Q: The target is a DNA-binding protein from Alphaproteobacteria: MTRSEKAKQVRARLRAAGVQIKEVALELGVESSLVYGVLSGRLKGARGDSRRVAVRLGLVEERPLAERMSEALGRA

The starting binder is a nanobody, numbered sequentially along its chain: QVQLQESGGGLEQAGDSLRLSCAASGLTFGLNGMGWFRQAPGKEREFVAYINLRDGTTYYTNSVKGRFTISRDNAKNTVYLQMNSLKPEDTAVYYCARGRGILEFLQLTGELYWGQGTQVTVSS

A model of the two together, with the target as the first chain:
Amino acid sequence: MTRSEKAKQVRARLRAAGVQIKEVALELGVESSLVYGVLSGRLKGARGDSRRVAVRLGLVEERPLAERMSEALGRA
Amino acid sequence: QVQLQESGGGLEQAGDSLRLSCAASGLTFGLNGMGWFRQAPGKEREFVAYINLRDGTTYYTNSVKGRFTISRDNAKNTVYLQMNSLKPEDTAVYYCARGRGILEFLQLTGELYWGQGTQVTVSS
């Protein structure tokens, strides 16, 4: 499933439950504009809060901590 | 870590009312979302109702708005689903669920703890 298809699914699930973007933003401790940007694709969610939001919405997969730490250590 | 025990299911006629209960026990710290899903034969499990146990905010799927009400009794660690004006399409196994918050209930990310389910059957 593409990221665009996942974002449509997210919007549909929010709509079906009557959950507004501002309520998602409150849950995640971010501004509504960040959530809108991640859902629209204007923010790719590569780093920082936009990545955290993208992962929390299921748009981007969070790799296990051990795997990320193993890759970081192996770069040296 | 969390155990959920549903009760209150049964056979009802269209237009009747029924109240489901879900008692939670175990390690519930940080799991402020509770609510209900249902699964009819041959269909995927679907979201029904959600309550935030800290602030009381509720959400409902559109097909049950105005007919179903979710509530909590903090003293009993129990949530209720009051089901009024029952319709045959409400026939399903109803599952209590608990998790971190609304995003887990929309099944976008994370995990939910589930009860065993209780059958609700509504005849015309």
């Amino acid at each position: 499933m593409t990221r665009s298809e996942k974002a449509k699914q997210v919007r549909a699930r929010l709509r079906a439950a009557g959950v507004q973007i501002k309520e998602v933003a409150l849950e995640l401790g971010v501004e509504s504009s960040l959530v809108y940007g991640v859902l629209s694709g204007r923010l790719k969610g590569a780093r920082g809060d936009s990545r955290r939001v993208a992962v929390r919405l299921g748009l981007v997969e969070e790799r296990p901590l051990a795997e990320r730490m193993s890759e970081a250590l192996g770069r040296a | 870590q969390v155990q959920l025990q549903e009760s209150g299911g049964g056979l009802e006629q269209a237009g009747d009312s029924l109240r489901l209960s879900c008692a939670a026990s175990g390690l519930t710290f940080g799991l402020n979302g509770m609510g209900w899903f249902r699964q009819a034969p041959g269909k995927e499990r679907e979201f029904v109702a959600y309550i935030n146990l800290r602030d009381g905010t509720t959400y409902y799927t559109n097909s049950v708005k105005g007919r179903f009400t979710i509530s909590r009794d903090n003293a009993k660690n129990t949530v209720y689903l009051q089901m009024n004006s029952l319709k045959p399409e409400d026939t399903a196994v109803y599952y209590c669920a608990r998790g971190r918050g609304i995003l887990e209930f929309l099944q976008l990310t994370g995990e939910l703890y589930w009860g065993q389910g209780t059958q609700v059957t509504v005849s015309s």

How does it sit on the target?

A: All the structures and outcomes here are computed, not measured. The binder's CDR3 makes most of the contacts. Its I102, L103, L106 and L108 cover a largely hydrophobic surface formed by target V10, L14, V19, V24, L28 and L57. The backbone of binder L106 and Q107 hydrogen-bonds to target R13, while R100, E104 and T109 gather around target R56. In CDR2, Y59 lies over target G18, V19 and E23, and framework F47 touches target A17.

Q: What does L108V, in CDR3, do in the first trial?

A: It is expected to reduce affinity. Leucine reaches target V10, R13 and L57, whereas the shorter valine misses L57. New hydrogen bonds from binder Y50 and N52 to target E27 apparently do not compensate.

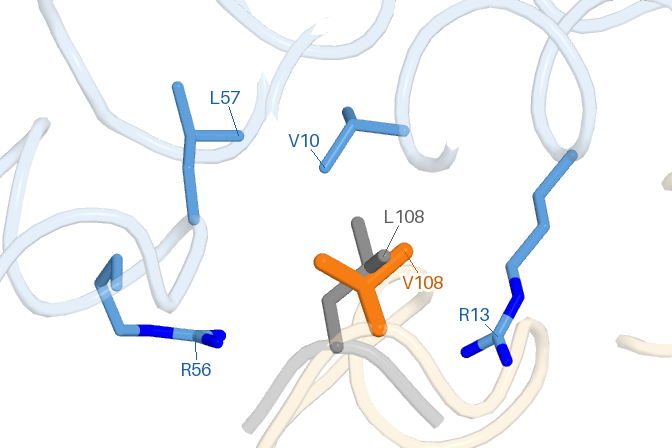
L108V beside target V10, R13, R56 and L57, with the old side chain gray, the new one orange and target residues blue. Only one of the repeated predictions is pictured each time, with dashes for its possible hydrogen bonds; some don't hold up in repeat predictions, and the text doesn't count them.

Q: And L103W, also in CDR3?

A: This swap underperforms in silico. Tryptophan keeps leucine's contacts with target V24, L28 and R56 and adds E27 and L57. It touches more, but the rigid ring may fit between these helices less comfortably.

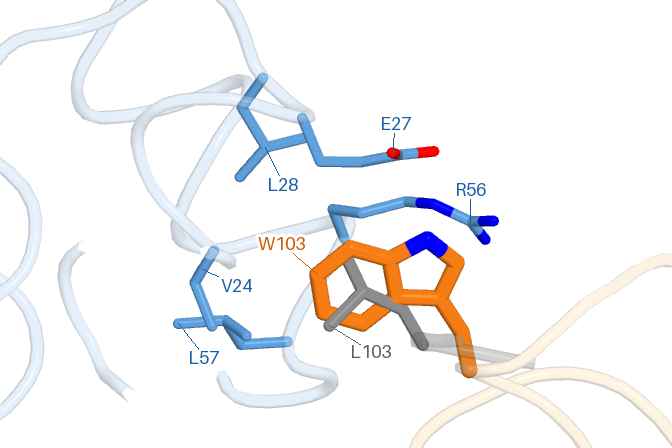
L103W with target V24, E27, L28, R56 and L57.

Q: What about L108S?

A: It is predicted to diminish binding. Serine gives up target V10 and L57 and only grazes R13, probably leaving a hydrophobic patch uncovered. Binder Q107 trades its hydrogen bond to R13 for one to the R56 backbone, and T109 loses contact with R56.

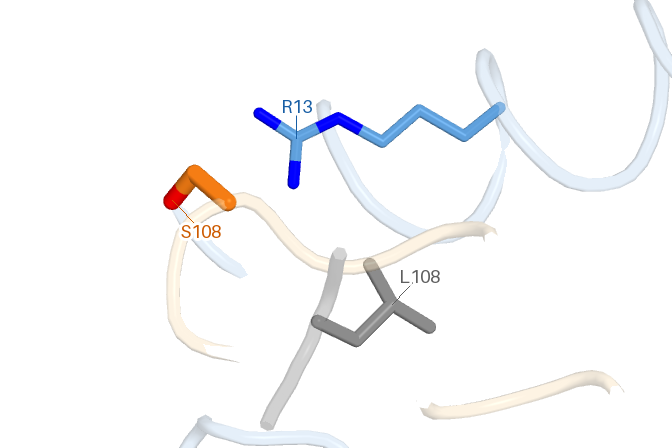
L108S near target R13, with the old binder laid onto the new pose.

Q: How does Y59K+L106Y fare?

A: The pair is expected to reduce affinity sharply, and no reliable binding arrangement emerges. Lysine removes the ring that hydrogen-bonds to target E23, while tyrosine adds bulk where CDR3 meets target L14. Either could be responsible.

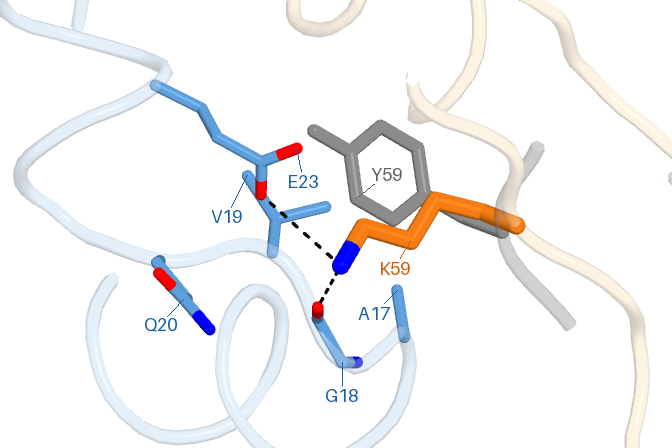
Y59K with target A17, G18, V19, Q20 and E23.

Q: And L106E by itself?

A: It underperforms badly in silico, leaving the binder's placement uncertain. Although target R13 is nearby, the leucine side chain rests against L14, and burying a charge there is likely costly.

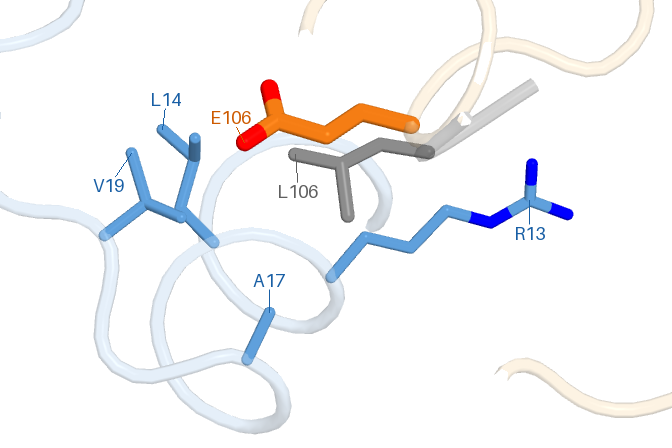
L106E laid onto the earlier design's pose, with target R13, L14, A17 and V19.

Q: What happens with L106N+T109S?

A: Binding is predicted to diminish greatly, with no dependable model of the complex. Asparagine puts a polar group by target L14, and serine removes a methyl group by target R56. The first resembles the L106E change, but the two effects cannot be separated.

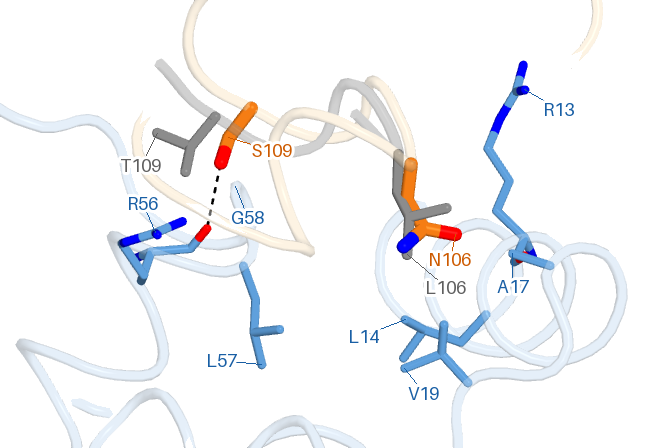
L106N+T109S with target R13, L14, A17, V19, R56, L57 and G58.

Q: What about Y59D+L108M?

A: This combination falls far behind in silico, and how it would dock is unclear. Aspartate would bring a negative charge toward target E23, while methionine puts a more flexible chain by V10 and L57. Repulsion is plausible, though neither swap is isolated.

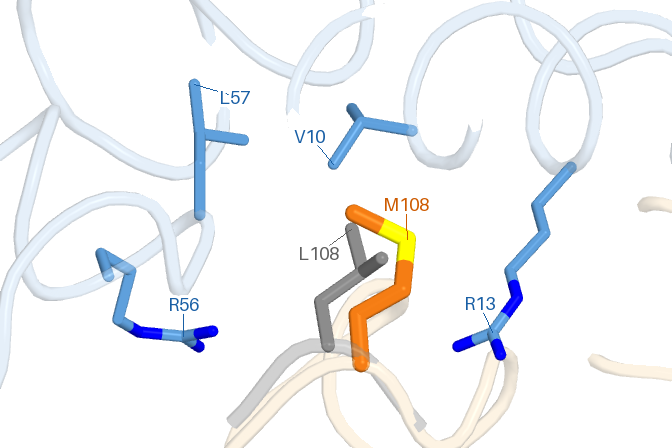
L108M with target V10, R13, R56 and L57.

Q: What does Y59F do?

A: It is expected to enhance affinity and becomes the best design so far. Phenylalanine loses the hydrogen bond to target E23 but still covers G18, V19 and E23. That suggests the ring matters more than its hydroxyl.

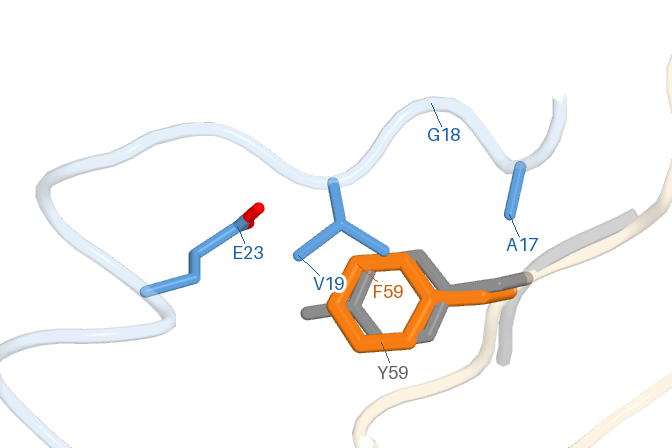
Y59F with target A17, G18, V19 and E23.

Q: And G110S, in CDR3 of that design?

A: Predicted binding is essentially unchanged. Neither glycine nor serine makes lasting contact with the target, so the swap is not carried forward.

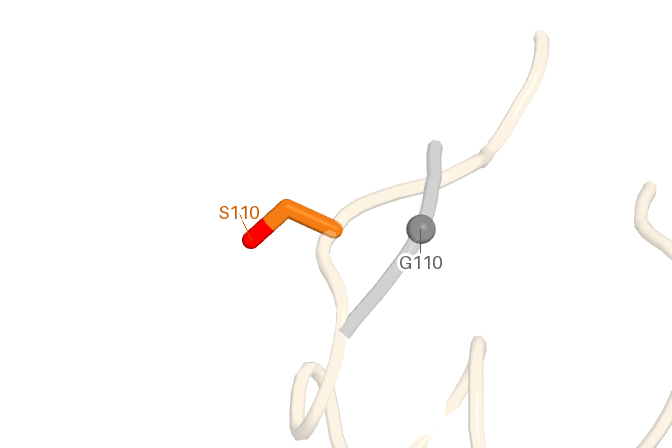
G110S, with no target residue close enough to be drawn.

Q: How about D55S+F59Y, both in CDR2?

A: Together they are predicted to diminish binding. Position 55 makes no consistent target contact either way. Tyrosine regains its bond to target E23 but misses G18, while binder F47 and I102 lose target A17 and V19. The outcome agrees with the earlier preference for phenylalanine, though D55S may contribute.

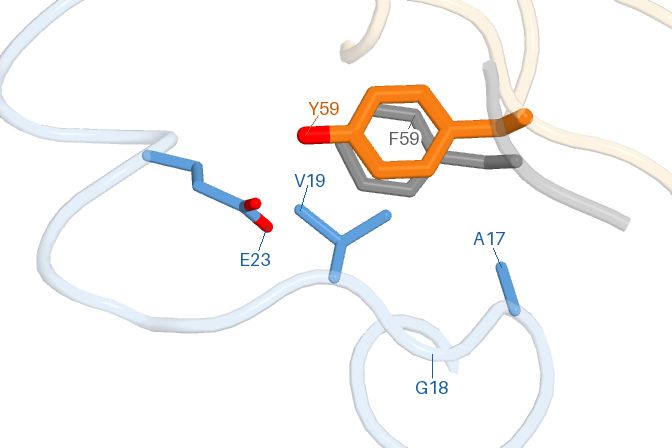
F59Y with target A17, G18, V19 and E23.

Q: What comes of G101K+L108D, in CDR3?

A: A large reduction in affinity is expected, and the binder finds no convincing position. Lysine replaces a glycine that just brushes target E27, which could disturb the loop. Aspartate puts a charge where leucine meets target V10 and L57. Both are plausible causes.

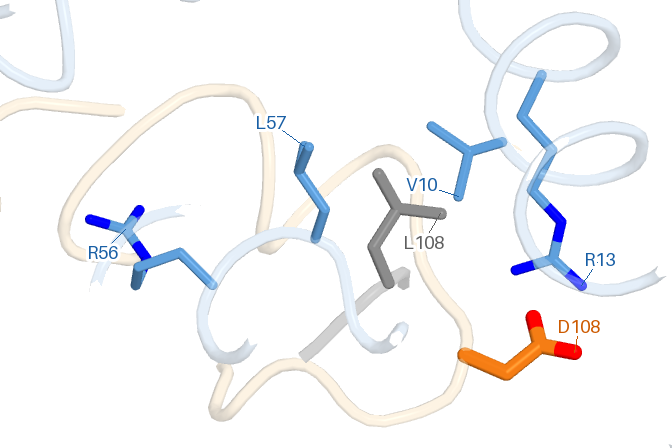
L108D laid onto the earlier design's pose, with target V10, R13, R56 and L57.

Q: And E104D?

A: It outperforms in silico, so Y59F+E104D is now the best design so far. The shorter acid keeps the salt bridge to target R56 and no longer sits close to target E27, probably easing repulsion. Binder L103 lets go of L57 but gains contact and a backbone hydrogen bond with E27, and T109 bonds to the R56 backbone.

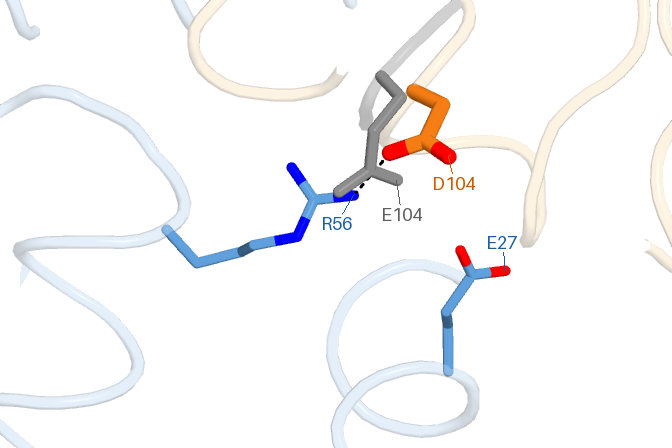
E104D with target E27 and R56.

Q: What does T109Y do on that background?

A: The swap is expected to reduce affinity. Threonine hydrogen-bonds to target R56, including its backbone. Tyrosine leans against V55 and R56 but forms neither bond, a loss that seems to outweigh the added surface.

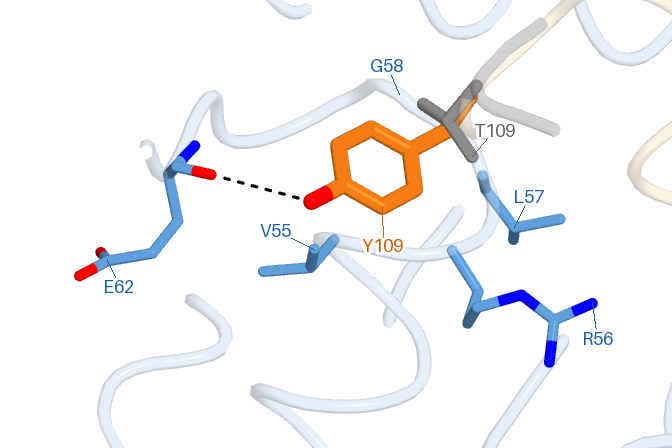
T109Y with target V55, R56, L57, G58 and E62.

Q: And Q107E, in CDR3?

A: Glutamate underperforms in silico. It keeps the same backbone hydrogen bond to target R13 and gains no salt bridge. The contacts do not explain the drop.

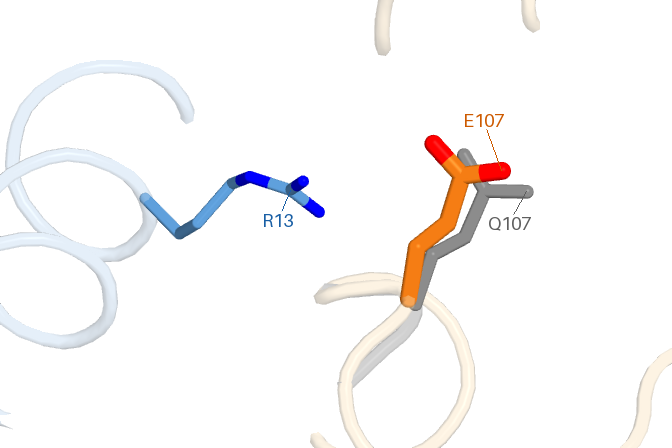
Q107E beside target R13.

Q: What about F59Y+Q107V?

A: The pair is predicted to boost binding and becomes the best design so far. Tyrosine restores the hydrogen bond to target E23, and valine exchanges the backbone bond to R13 for hydrophobic contact with V10. Binder R100, L103 and L106 gain target R56, L57 and A17 respectively, while L103 loses E27 and D104 loses its salt bridge. Broader hydrophobic coverage may explain the gain, but neither swap is tested alone on this background.

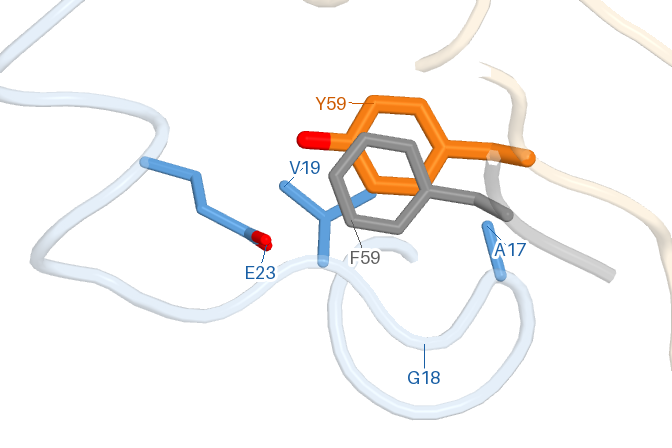
F59Y with target A17, G18, V19 and E23.

Q: How does L103W fare in this design?

A: It is expected to reduce affinity severely, and no trustworthy complex is predicted. Leucine already reaches target V24, L28, R56 and L57. As before, tryptophan may be too bulky for the space.

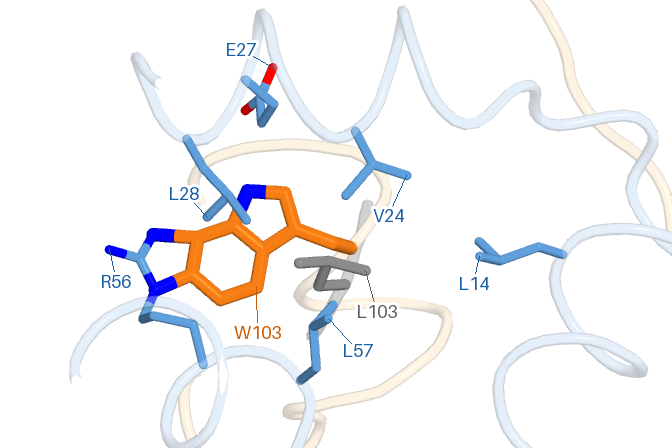
L103W with target L14, V24, E27, L28, R56 and L57.

Q: And I102F, next to it?

A: Binding is predicted to diminish. Phenylalanine keeps target V19 and spreads onto V24 and E27, but the backbone hydrogen bond to E27 disappears. Binder V107 gains L57, while L103 and L106 lose R56 and L14, suggesting that the ring shifts the loop.

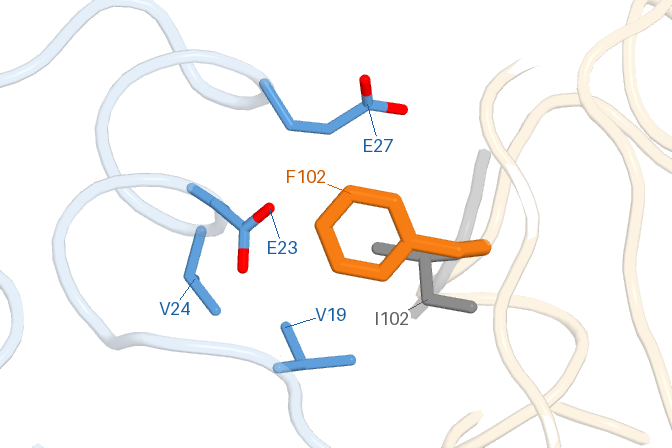
I102F with target V19, E23, V24 and E27.

Q: What does Y59R do?

A: It underperforms by a wide margin in silico. Arginine touches target V19, forms a salt bridge with E23 and hydrogen-bonds to the G18 backbone. These apparently cannot replace the ring's flat contact with G18 and E23, and binder L106 also loses target L14.

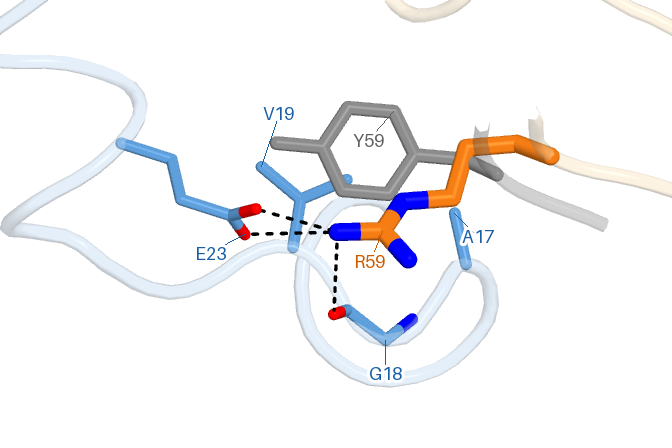
Y59R with target A17, G18, V19 and E23.

Q: Which design is best overall?

A: The one from the F59Y+Q107V trial. With position 59 back to tyrosine, it differs from the start by E104D+Q107V. Its modelled interface is confident, and it is predicted to bind far better than the start.

Its sequence is: QVQLQESGGGLEQAGDSLRLSCAASGLTFGLNGMGWFRQAPGKEREFVAYINLRDGTTYYTNSVKGRFTISRDNAKNTVYLQMNSLKPEDTAVYYCARGRGILDFLVLTGELYWGQGTQVTVSS

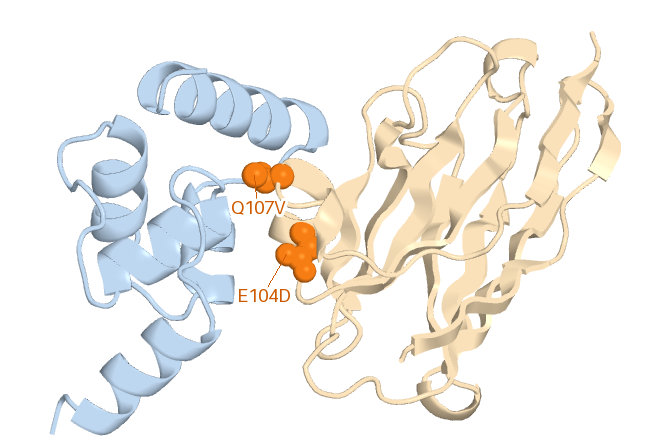
The final complex, with the target pale blue, the binder pale orange and side chains that differ from the start as orange spheres.

Q: What does this target want from a binder?

A: The predictions favor medium-sized aliphatic side chains along CDR3: I102 against target V19, L103 among V24, L28, R56 and L57, and L106 against R13, L14 and A17. Valine at binder 107, meeting target V10, is part of the best combination. Leucine beats every replacement tried at 108, although its contact ends up being target R56.

Binder 59 favors an aromatic ring over target G18, V19 and E23, with the hydroxyl's value apparently depending on context. Backbone hydrogen bonds from I102 to target E27 and from L106 to R13 support the loop. Near target R56, the predictions prefer aspartate to glutamate at 104 and threonine to tyrosine at 109.

They disfavor large rings at 102 and 103, smaller or polar residues at 108, and charges at 59, 106 and 107, even with an opposite charge nearby on the target.